Biochemist: The target is thioredoxin, a small redox protein, from Actinomycetes. The site is the surface around its two cysteines, and our binder is an antibody Fv.

Target: MSNARDVTAETFDTEVLQSSKPVVVDFWADWCRPCLAFAPILDQLASDHSDKINLVKVDTEAEPQLAAKYGIMALPTLKVFVNGEVVNSLSGLRSKAALETELAGILS

Starting design: VH: EVQLLESGGGLVQPGGSLRLSCAASGFTPNVYSDSWVRQAPGKGLEWVSAIFWRGGNTYYADSVKGRFTISRDNSKNTLYLQMNSLRDEDTAVYYCAKEYIYDGYFALGDWGQGTLVTVSS VL: DIQMTQSPSSLSASVGDRVTITCQASQDIYKFVNWYQQRPGKAPKLLIFEASKLHTGVPSRFSGSGSGTDFTFTISSLQPEDIATYYCQQNPGATLTFGQGTKLEIK

A model of the two together, with the target as the first chain:
């Protein structure tokens, strides 16, 4: 499981929308085995780029209205927030190198 | 070595209830979930329900939702399946199985021998 | 729910033959497929996880491959003790659906 902070509907505004850094939001569920396989990849990405991004996670079974609000259709899904706006949406498991390429605009 | 032993099967009339148990012996490290999987006579495997060790969330196949309840007693290392409102189509051998994490991936690595549930008038 | 379509439903082969069984997922599941063996009258037994990785103690004549939607299970040289029904299983979904099974017999 990812070491990222759990975010709920109650904390989403503060932790994500009002963040001064880009925030990568990992939408996951405990039954989603690809999500759990993805967690160590995301932890490494966040560790390597800790000066550039924050990583948080949202449990879609616990927060179904958040998942619906952001149109989560499949798991895992990453939503990238900059200044309170979604600037990227990535669906599916992928490597750290692929993530670094896809997120180059906020990591460089 | 882990050994799983199901019990509680038997003959029951439609509308009846049974409670299945699955006692585990041996070390069970890195268990992700426990599942019940059934197999009707001459048919394939059908997943029925799971309970996750972390957090205790439960999930069910549509065919049993509202009628079956999975639970776990950690002090007895025992998994249960409470089956209510039984129907003829619930007739099957019921297996318990443990899902382990293998190098970041998941599979049902240990299975019990099964217990037969027969639902018949 | 993710459906797994397994082929063939049964097959008959001679000792020493190469045996191939396929599964097709109704959507992209990457490598989240497991394969199980069920000998007559016995419980299922895990053979392969993550599409291609052998479980501990499984003989090397068993193998798996594939990614995405198409997966293959192979016995390189069939042995008499391999008489069983074989099942693929997807596990990225909330439900753990199995293929319908392939019954393997020796000629």
């Amino acid at each position: 499981m990812s070491n990222a902070r759990d975010v709920t509907a109650e904390t989403f505004d503060t932790e994500v929308l009002q963040s001064s850094k880009p925030v990568v939001v990992d939408f996951w569920a405990d039954w989603c085995r690809p999500c759990l396989a993805f967690a160590p990849i995301l932890d490494q990405l966040a560790s390597d780029h800790s000066d550039k991004i924050n990583l948080v996670k949202v449990d879609t079974e616990a927060e179904p209205q958040l998942a619906a609000k952001y149109g989560i259709m499949a798991l895992p899904t990453l939503k990238v927030f900059v200044n309170g706006e979604v600037v990227n949406s990535l669906s599916g498991l992928r490597s750290k190198a692929a993530l670094e390429t896809e997120l180059a605009g906020i990591l460089s | 070595e882990v050994q799983l032993l199901e019990s509680g099967g038997g003959l029951v009339q439609p509308g009846g209830s049974l409670r299945l148990s699955c006692a585990a012996s041996g070390f069970t490290p890195n268990v992700y979930s426990d599942s019940w999987v059934r197999q009707a006579p001459g048919k394939g495997l059908e997943w029925v329900s799971a309970i996750f060790w972390r957090g205790g969330n439960t999930y069910y196949a549509d065919s049993v939702k509202g009628r079956f309840t999975i639970s776990r007693d950690n002090s007895k290392n025992t998994l249960y399946l409470q089956m209510n409102s039984l129907r003829d189509e619930d007739t099957a051998v019921y297996y318990c199985a443990k899902e382990y994490i293998y190098d970041g991936y998941f599979a049902l690595g240990d299975w019990g021998q099964g217990t037969l549930v027969t639902v018949s008038s | 729910d993710i459906q797994m379509t397994q082929s063939p439903s049964s097959l008959s082969a001679s000792v020493g033959d190469r045996v191939t069984i396929t599964c097709q997922a109704s959507q992209d599941i990457y490598k989240f497929v497991n394969w199980y063996q069920q000998r007559p009258g016995k419980a299922p037994k895990l053979l392969i996880f993550e599409a291609s990785k052998l479980h501990t103690g499984v003989p090397s004549r068993f193998s798996g491959s594939g990614s995405g939607t198409d997966f293959t299970f192979t016995i390189s040289s069939l042995q008499p003790e391999d008489i069983a029904t074989y099942y693929c299983q997807q596990n990225p979904g909330a439900t753990l659906t199995f293929g319908q099974g392939t019954k393997l017999e020796i000629k």

Structural biologist: All structures and binding outcomes here are computed predictions, with nothing measured at the bench. Numbering runs sequentially along each chain; antibody residues are marked heavy or light, and the rest are the target's. Initially, both chains surround R33 and touch W31, with heavy loops reaching D30 and light loops covering P34.

Biochemist: I need to at least match the parent, our best design so far. Does heavy Y to R at position 32, with heavy F to N at 106, clear that bar?

Structural biologist: No, it is predicted to fall far short, with no reliable pose. Both rings lie against R33 and L36 in the parent, and heavy Y32 hydrogen-bonds to the D30 backbone. Losing that nonpolar cover while adding positive charge near R33 probably hurts.

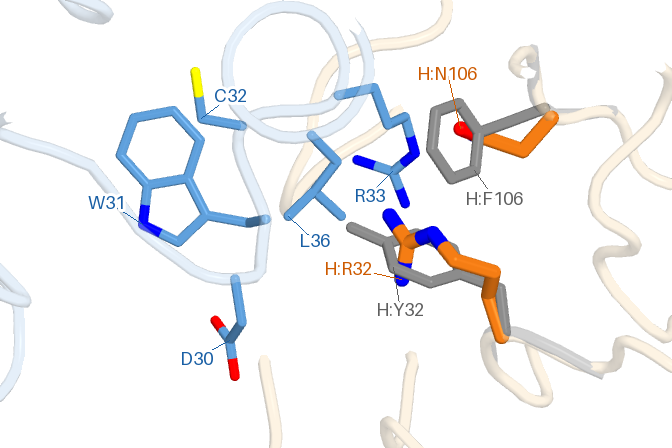
Heavy Y to R at 32 and F to N at 106, overlaid on the parent's pose, with old side chains gray, new ones orange, and target residues including D30, R33 and L36 blue. In every panel, a dashed line is a polar contact in that particular model; a bond that most other predictions lack is treated as absent in the text.

Biochemist: Does heavy N to R at position 57, with light K to R at 31, reduce binding?

Structural biologist: No, predicted binding increases, and both carry forward. Heavy N57 hydrogen-bonds to D30, whereas arginine forms salt bridges with D30 and D59 and rests against E61. A long, positive side chain suits this acidic patch. Light 31 has no steady contact either way, though neither replacement is tested alone.

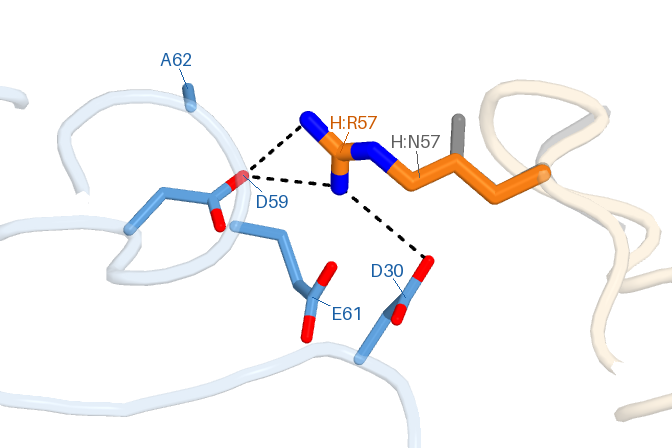
Heavy N to R at 57, with target D30, D59, E61 and A62.

Biochemist: How does heavy Y to T at position 59, with light G to P at 93, fare?

Structural biologist: Far worse in the prediction, with no dependable placement. Threonine probably cannot span D30, W31 and E61 as heavy Y59 does, and proline may distort the backbone through which light G93 hydrogen-bonds to R33.

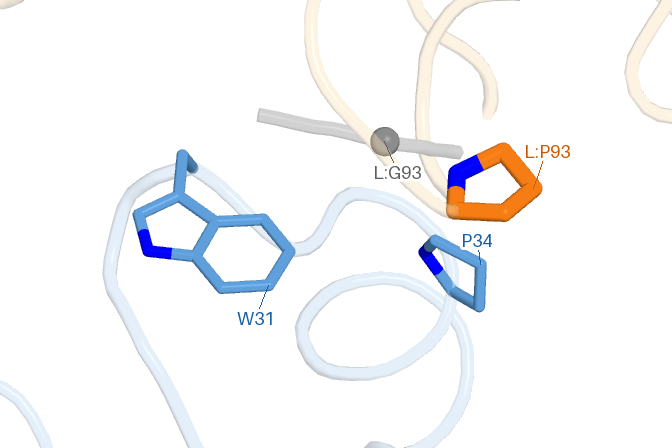
Light G to P at 93, overlaid on the parent's pose, with target W31 and P34.

Biochemist: Consider heavy G to N at position 104, light P to K at 92 and light T to H at 95. Do they raise, lower or preserve binding?

Structural biologist: They raise predicted binding, giving a new parent. Heavy 104 now grazes P40 as well as A37, light 92 stays against P34, and light 95 still lacks a steady contact. Light Y30 gains contact with P34 and a hydrogen bond to the L93 backbone, so the benefit may be indirect.

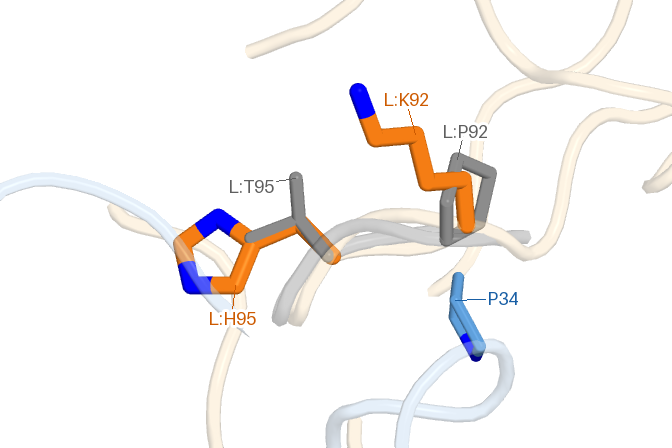
Light P to K at 92 and T to H at 95, with target P34.

Biochemist: Does heavy G to A at position 109, with light A to I at 94, at least equal that parent?

Structural biologist: Yes, it roughly matches it in the prediction, but the parent stays. Light 94 meets W31 at either size, and heavy 109 has no lasting contact. Heavy N104 settles against A37 without evident benefit.

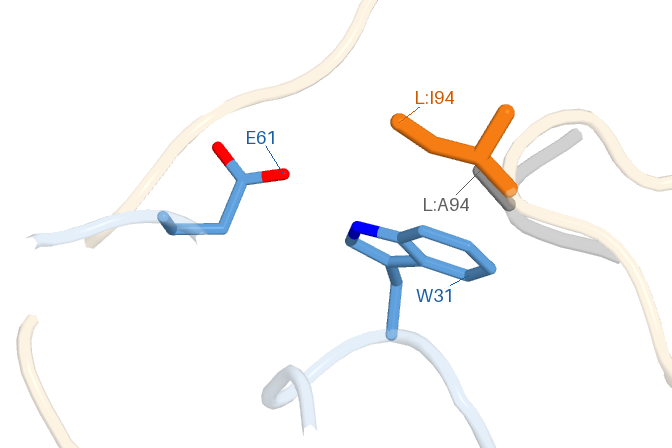
Light A to I at 94, with target W31 and E61.

Biochemist: Does heavy E to L at position 99, with light N to I at 91, weaken binding?

Structural biologist: Yes, predicted binding drops sharply, and the pose is uncertain. Both original residues engage R33, heavy E99 through a salt bridge and light N91 through packing and a backbone hydrogen bond. Leucine cannot balance the arginine's charge, a likely cost.

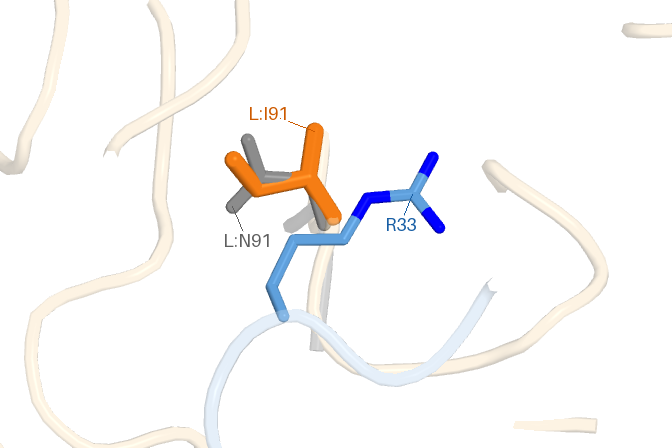
Light N to I at 91, with target R33.

Biochemist: How do heavy Y to F at position 102, heavy D to N at 103 and light N to V at 91 fare?

Structural biologist: About equally, by prediction, so none is kept. Neither heavy position contacts the target steadily. Light V91 loses the hydrogen bond but still lies against R33, joined by light L96. That tolerance points toward heavy E99 as the previous round's costlier loss.

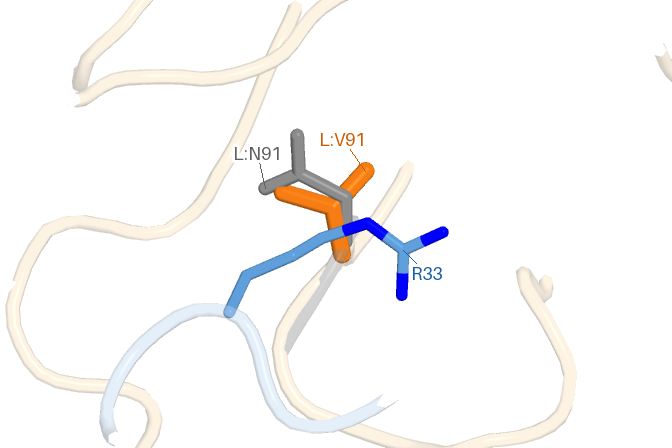
Light N to V at 91, with target R33.

Biochemist: Consider heavy E to Y at position 99 and light F to W at 32. Is binding raised, lowered or preserved?

Structural biologist: Greatly lowered, the prediction says, with no trustworthy pose. R33 again loses its acidic partner, and a larger ring replaces light F32 beside R33 and P34. Lost charge pairing is the recurring suspect, though crowding could contribute.

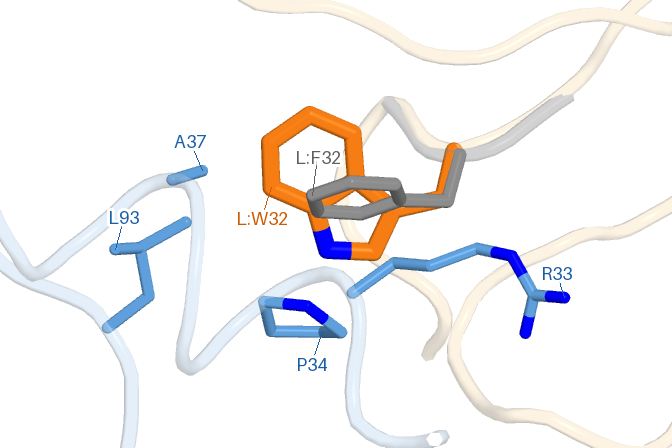
Light F to W at 32, overlaid on the parent's pose, with target R33, P34, A37 and L93.

Biochemist: Do heavy Y to L at position 59, heavy Y to I at 105 and light F to N at 32 meet the parent's standard?

Structural biologist: No, they are predicted to miss it widely, leaving the pose unresolved. Heavy Y105 has no steady contact, so the likelier losses are heavy Y59's ring and hydrogen bond to D30, and light F32's cover over R33 and P34.

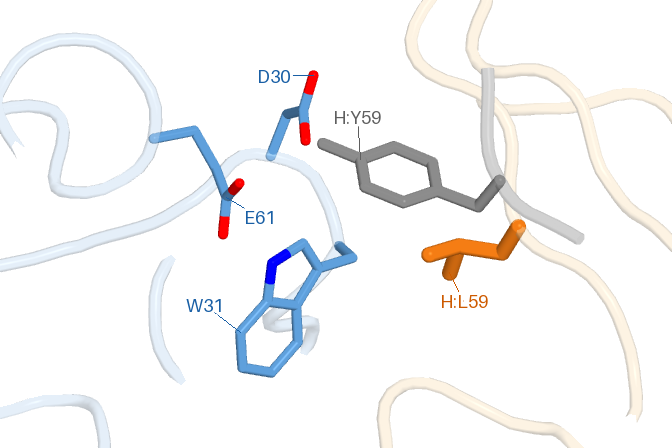
Heavy Y to L at 59, with target D30, W31 and E61.

Biochemist: Do heavy Y to L at position 32, heavy I to D at 101 and light N to V at 91 reduce binding?

Structural biologist: No, modelled binding increases, and all three enter the parent. Heavy L32 keeps R33 and L36 covered without the hydrogen bond to D30. Light V91 loses its hydrogen bond and only brushes R33, while heavy N104 settles onto A37. Heavy 101 has no steady contact before or after. These contacts don't readily explain the gain.

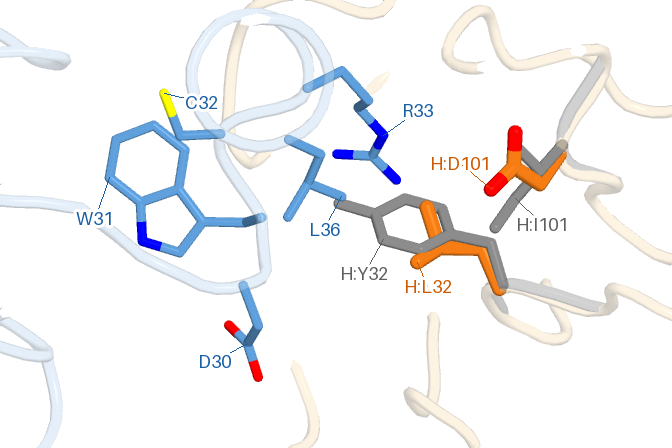
Heavy Y to L at 32 and I to D at 101, with target D30, R33 and L36.

Biochemist: How do heavy R to Y at position 57, light F to W at 32 and light G to W at 93 compare?

Structural biologist: They are predicted to fare worse. Heavy Y57 trades both salt bridges for a hydrogen bond to the A62 backbone, and heavy Y59 loses D30. Light W32 keeps its predecessor's contacts, light W93 adds W31, C32 and P34, and heavy R54 pairs with D6. Those gains apparently cannot offset the losses at the acidic patch.

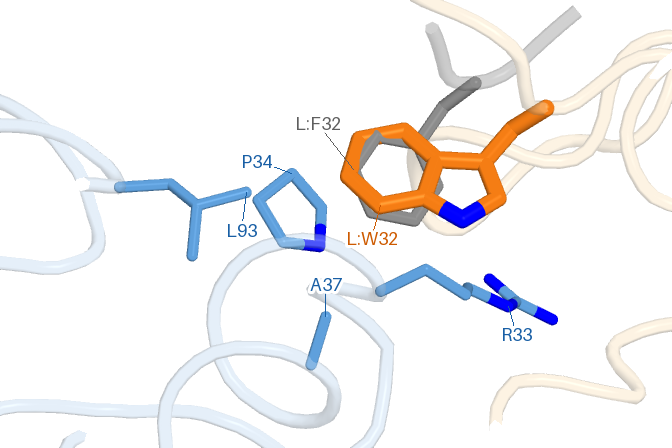
Light F to W at 32, with target R33, P34, A37 and L93.

Biochemist: Consider heavy Y to L at position 59, heavy N to D at 104 and heavy F to L at 106. Does binding rise, fall or hold?

Structural biologist: Predicted binding falls steeply. Heavy L59 loses D30 and E61 and merely skims W31, heavy D104 leaves A37, and heavy L106 keeps R33 but loses L36. The leucines seem too small to stand in for these rings.

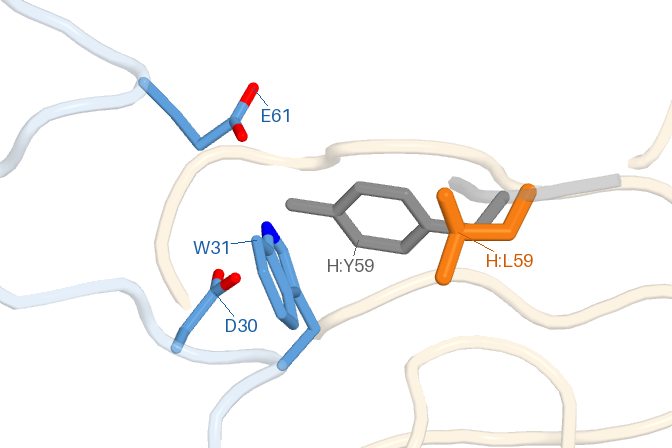
Heavy Y to L at 59, with target D30, W31 and E61.

Biochemist: Do heavy F to L at position 52, heavy R to H at 54 and light Y to F at 30 clear the parent's bar?

Structural biologist: No, they fall short in the prediction. Heavy L52 loses W31, and heavy H54 scarcely reaches M1, which the arginine rests against. Light F30, lacking the hydroxyl, loses both its hydrogen bond and its packing with L93. Light G93's bond to R33 also goes; any of these could matter.

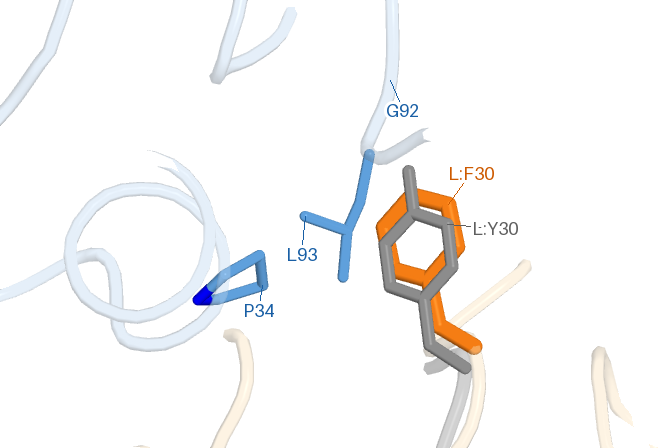
Light Y to F at 30, with target P34, G92 and L93.

Biochemist: Do heavy F to Y at position 52, heavy Y to K at 59 and light L to P at 96 reduce binding?

Structural biologist: Yes, computed binding declines. Heavy Y52 adds a hydrogen bond to R33, and heavy K59 forms a salt bridge with E61 but gives up D30. Light 96 grazes R33 either way, while light Y30 and light G93 lose their hydrogen bonds, perhaps because proline shifts the loops.

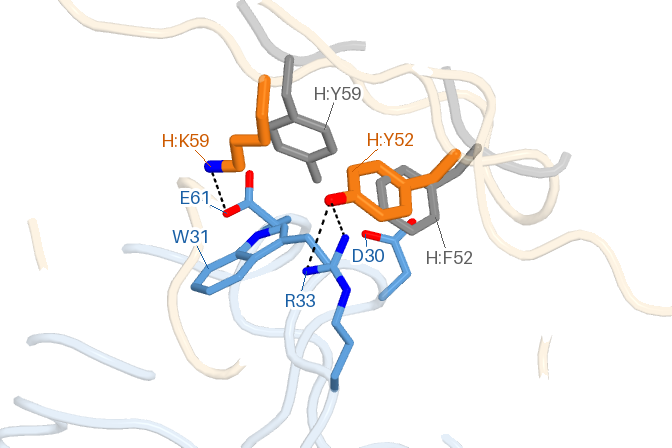
Heavy F to Y at 52 and Y to K at 59, with target D30, W31, R33 and E61.

Biochemist: How do heavy S to A at position 33, heavy R to Y at 54 and heavy N to K at 104 fare?

Structural biologist: Far worse, as modelled. Heavy 33 loses a faint touch on R33 and heavy 54 loses M1, while heavy K104 retains A37. Light Y30 loses P34 and its hydrogen bond to L93. These modest changes only partly explain so large a drop.

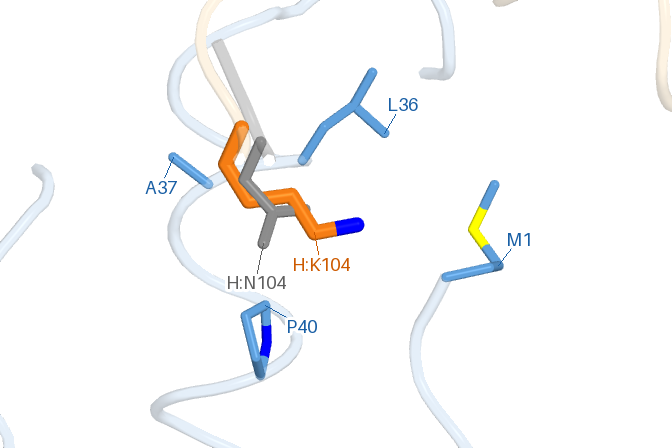
Heavy N to K at 104, with target M1, L36, A37 and P40.

Biochemist: Consider heavy L to V at position 32 and heavy R to K at 57. Do they raise, lower or preserve binding?

Structural biologist: They lower predicted binding greatly. The shorter valine loses R33 and hardly reaches L36. Lysine keeps the charge but neither salt bridge, and heavy Y59 loses D30. Reach and arginine's forked tip probably matter, though the two effects cannot be separated.

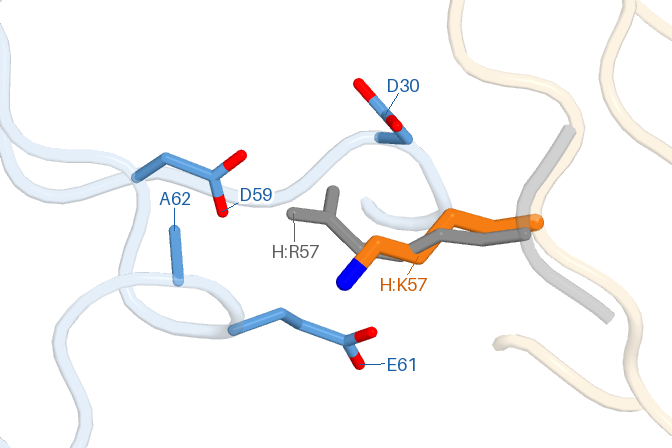
Heavy R to K at 57, with target D30, D59, E61 and A62.

Biochemist: Which design is best overall?

Structural biologist: The one from round ten, predicted to be far better than the start, with a confidently modelled interface. It carries heavy L32, R57, D101 and N104, and light R31, V91, K92 and H95.

Final design: VH: EVQLLESGGGLVQPGGSLRLSCAASGFTPNVLSDSWVRQAPGKGLEWVSAIFWRGGRTYYADSVKGRFTISRDNSKNTLYLQMNSLRDEDTAVYYCAKEYDYDNYFALGDWGQGTLVTVSS VL: DIQMTQSPSSLSASVGDRVTITCQASQDIYRFVNWYQQRPGKAPKLLIFEASKLHTGVPSRFSGSGSGTDFTFTISSLQPEDIATYYCQQVKGAHLTFGQGTKLEIK

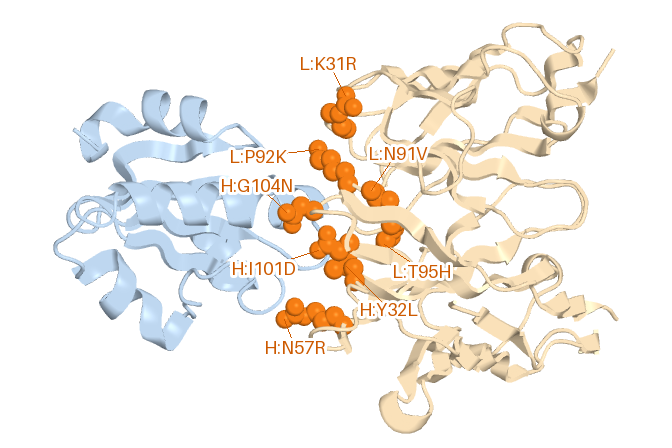
The whole final complex, with the target pale blue, the binder pale orange, and side chains that differ from the start as orange spheres.

Biochemist: What does this target want from a binder?

Structural biologist: The predictions favor complementary charges: arginine at heavy 57 for D30 and D59, and glutamate at heavy 99 for R33. Around R33, P34 and L36, they favor nonpolar cover from heavy L32, heavy F106 and light F32. Rings at heavy F52 and heavy Y59 suit W31, while heavy Y59, light Y30 and the light G93 backbone supply hydrogen bonds to D30, L93 and R33, respectively.

Because replacements come in groups, these individual preferences are inferences. Still, the predictions argue against removing either charge pairing, shrinking the contacting rings, or putting proline at light 93 or 96, and against assuming that lysine can stand in for arginine at the acidic patch.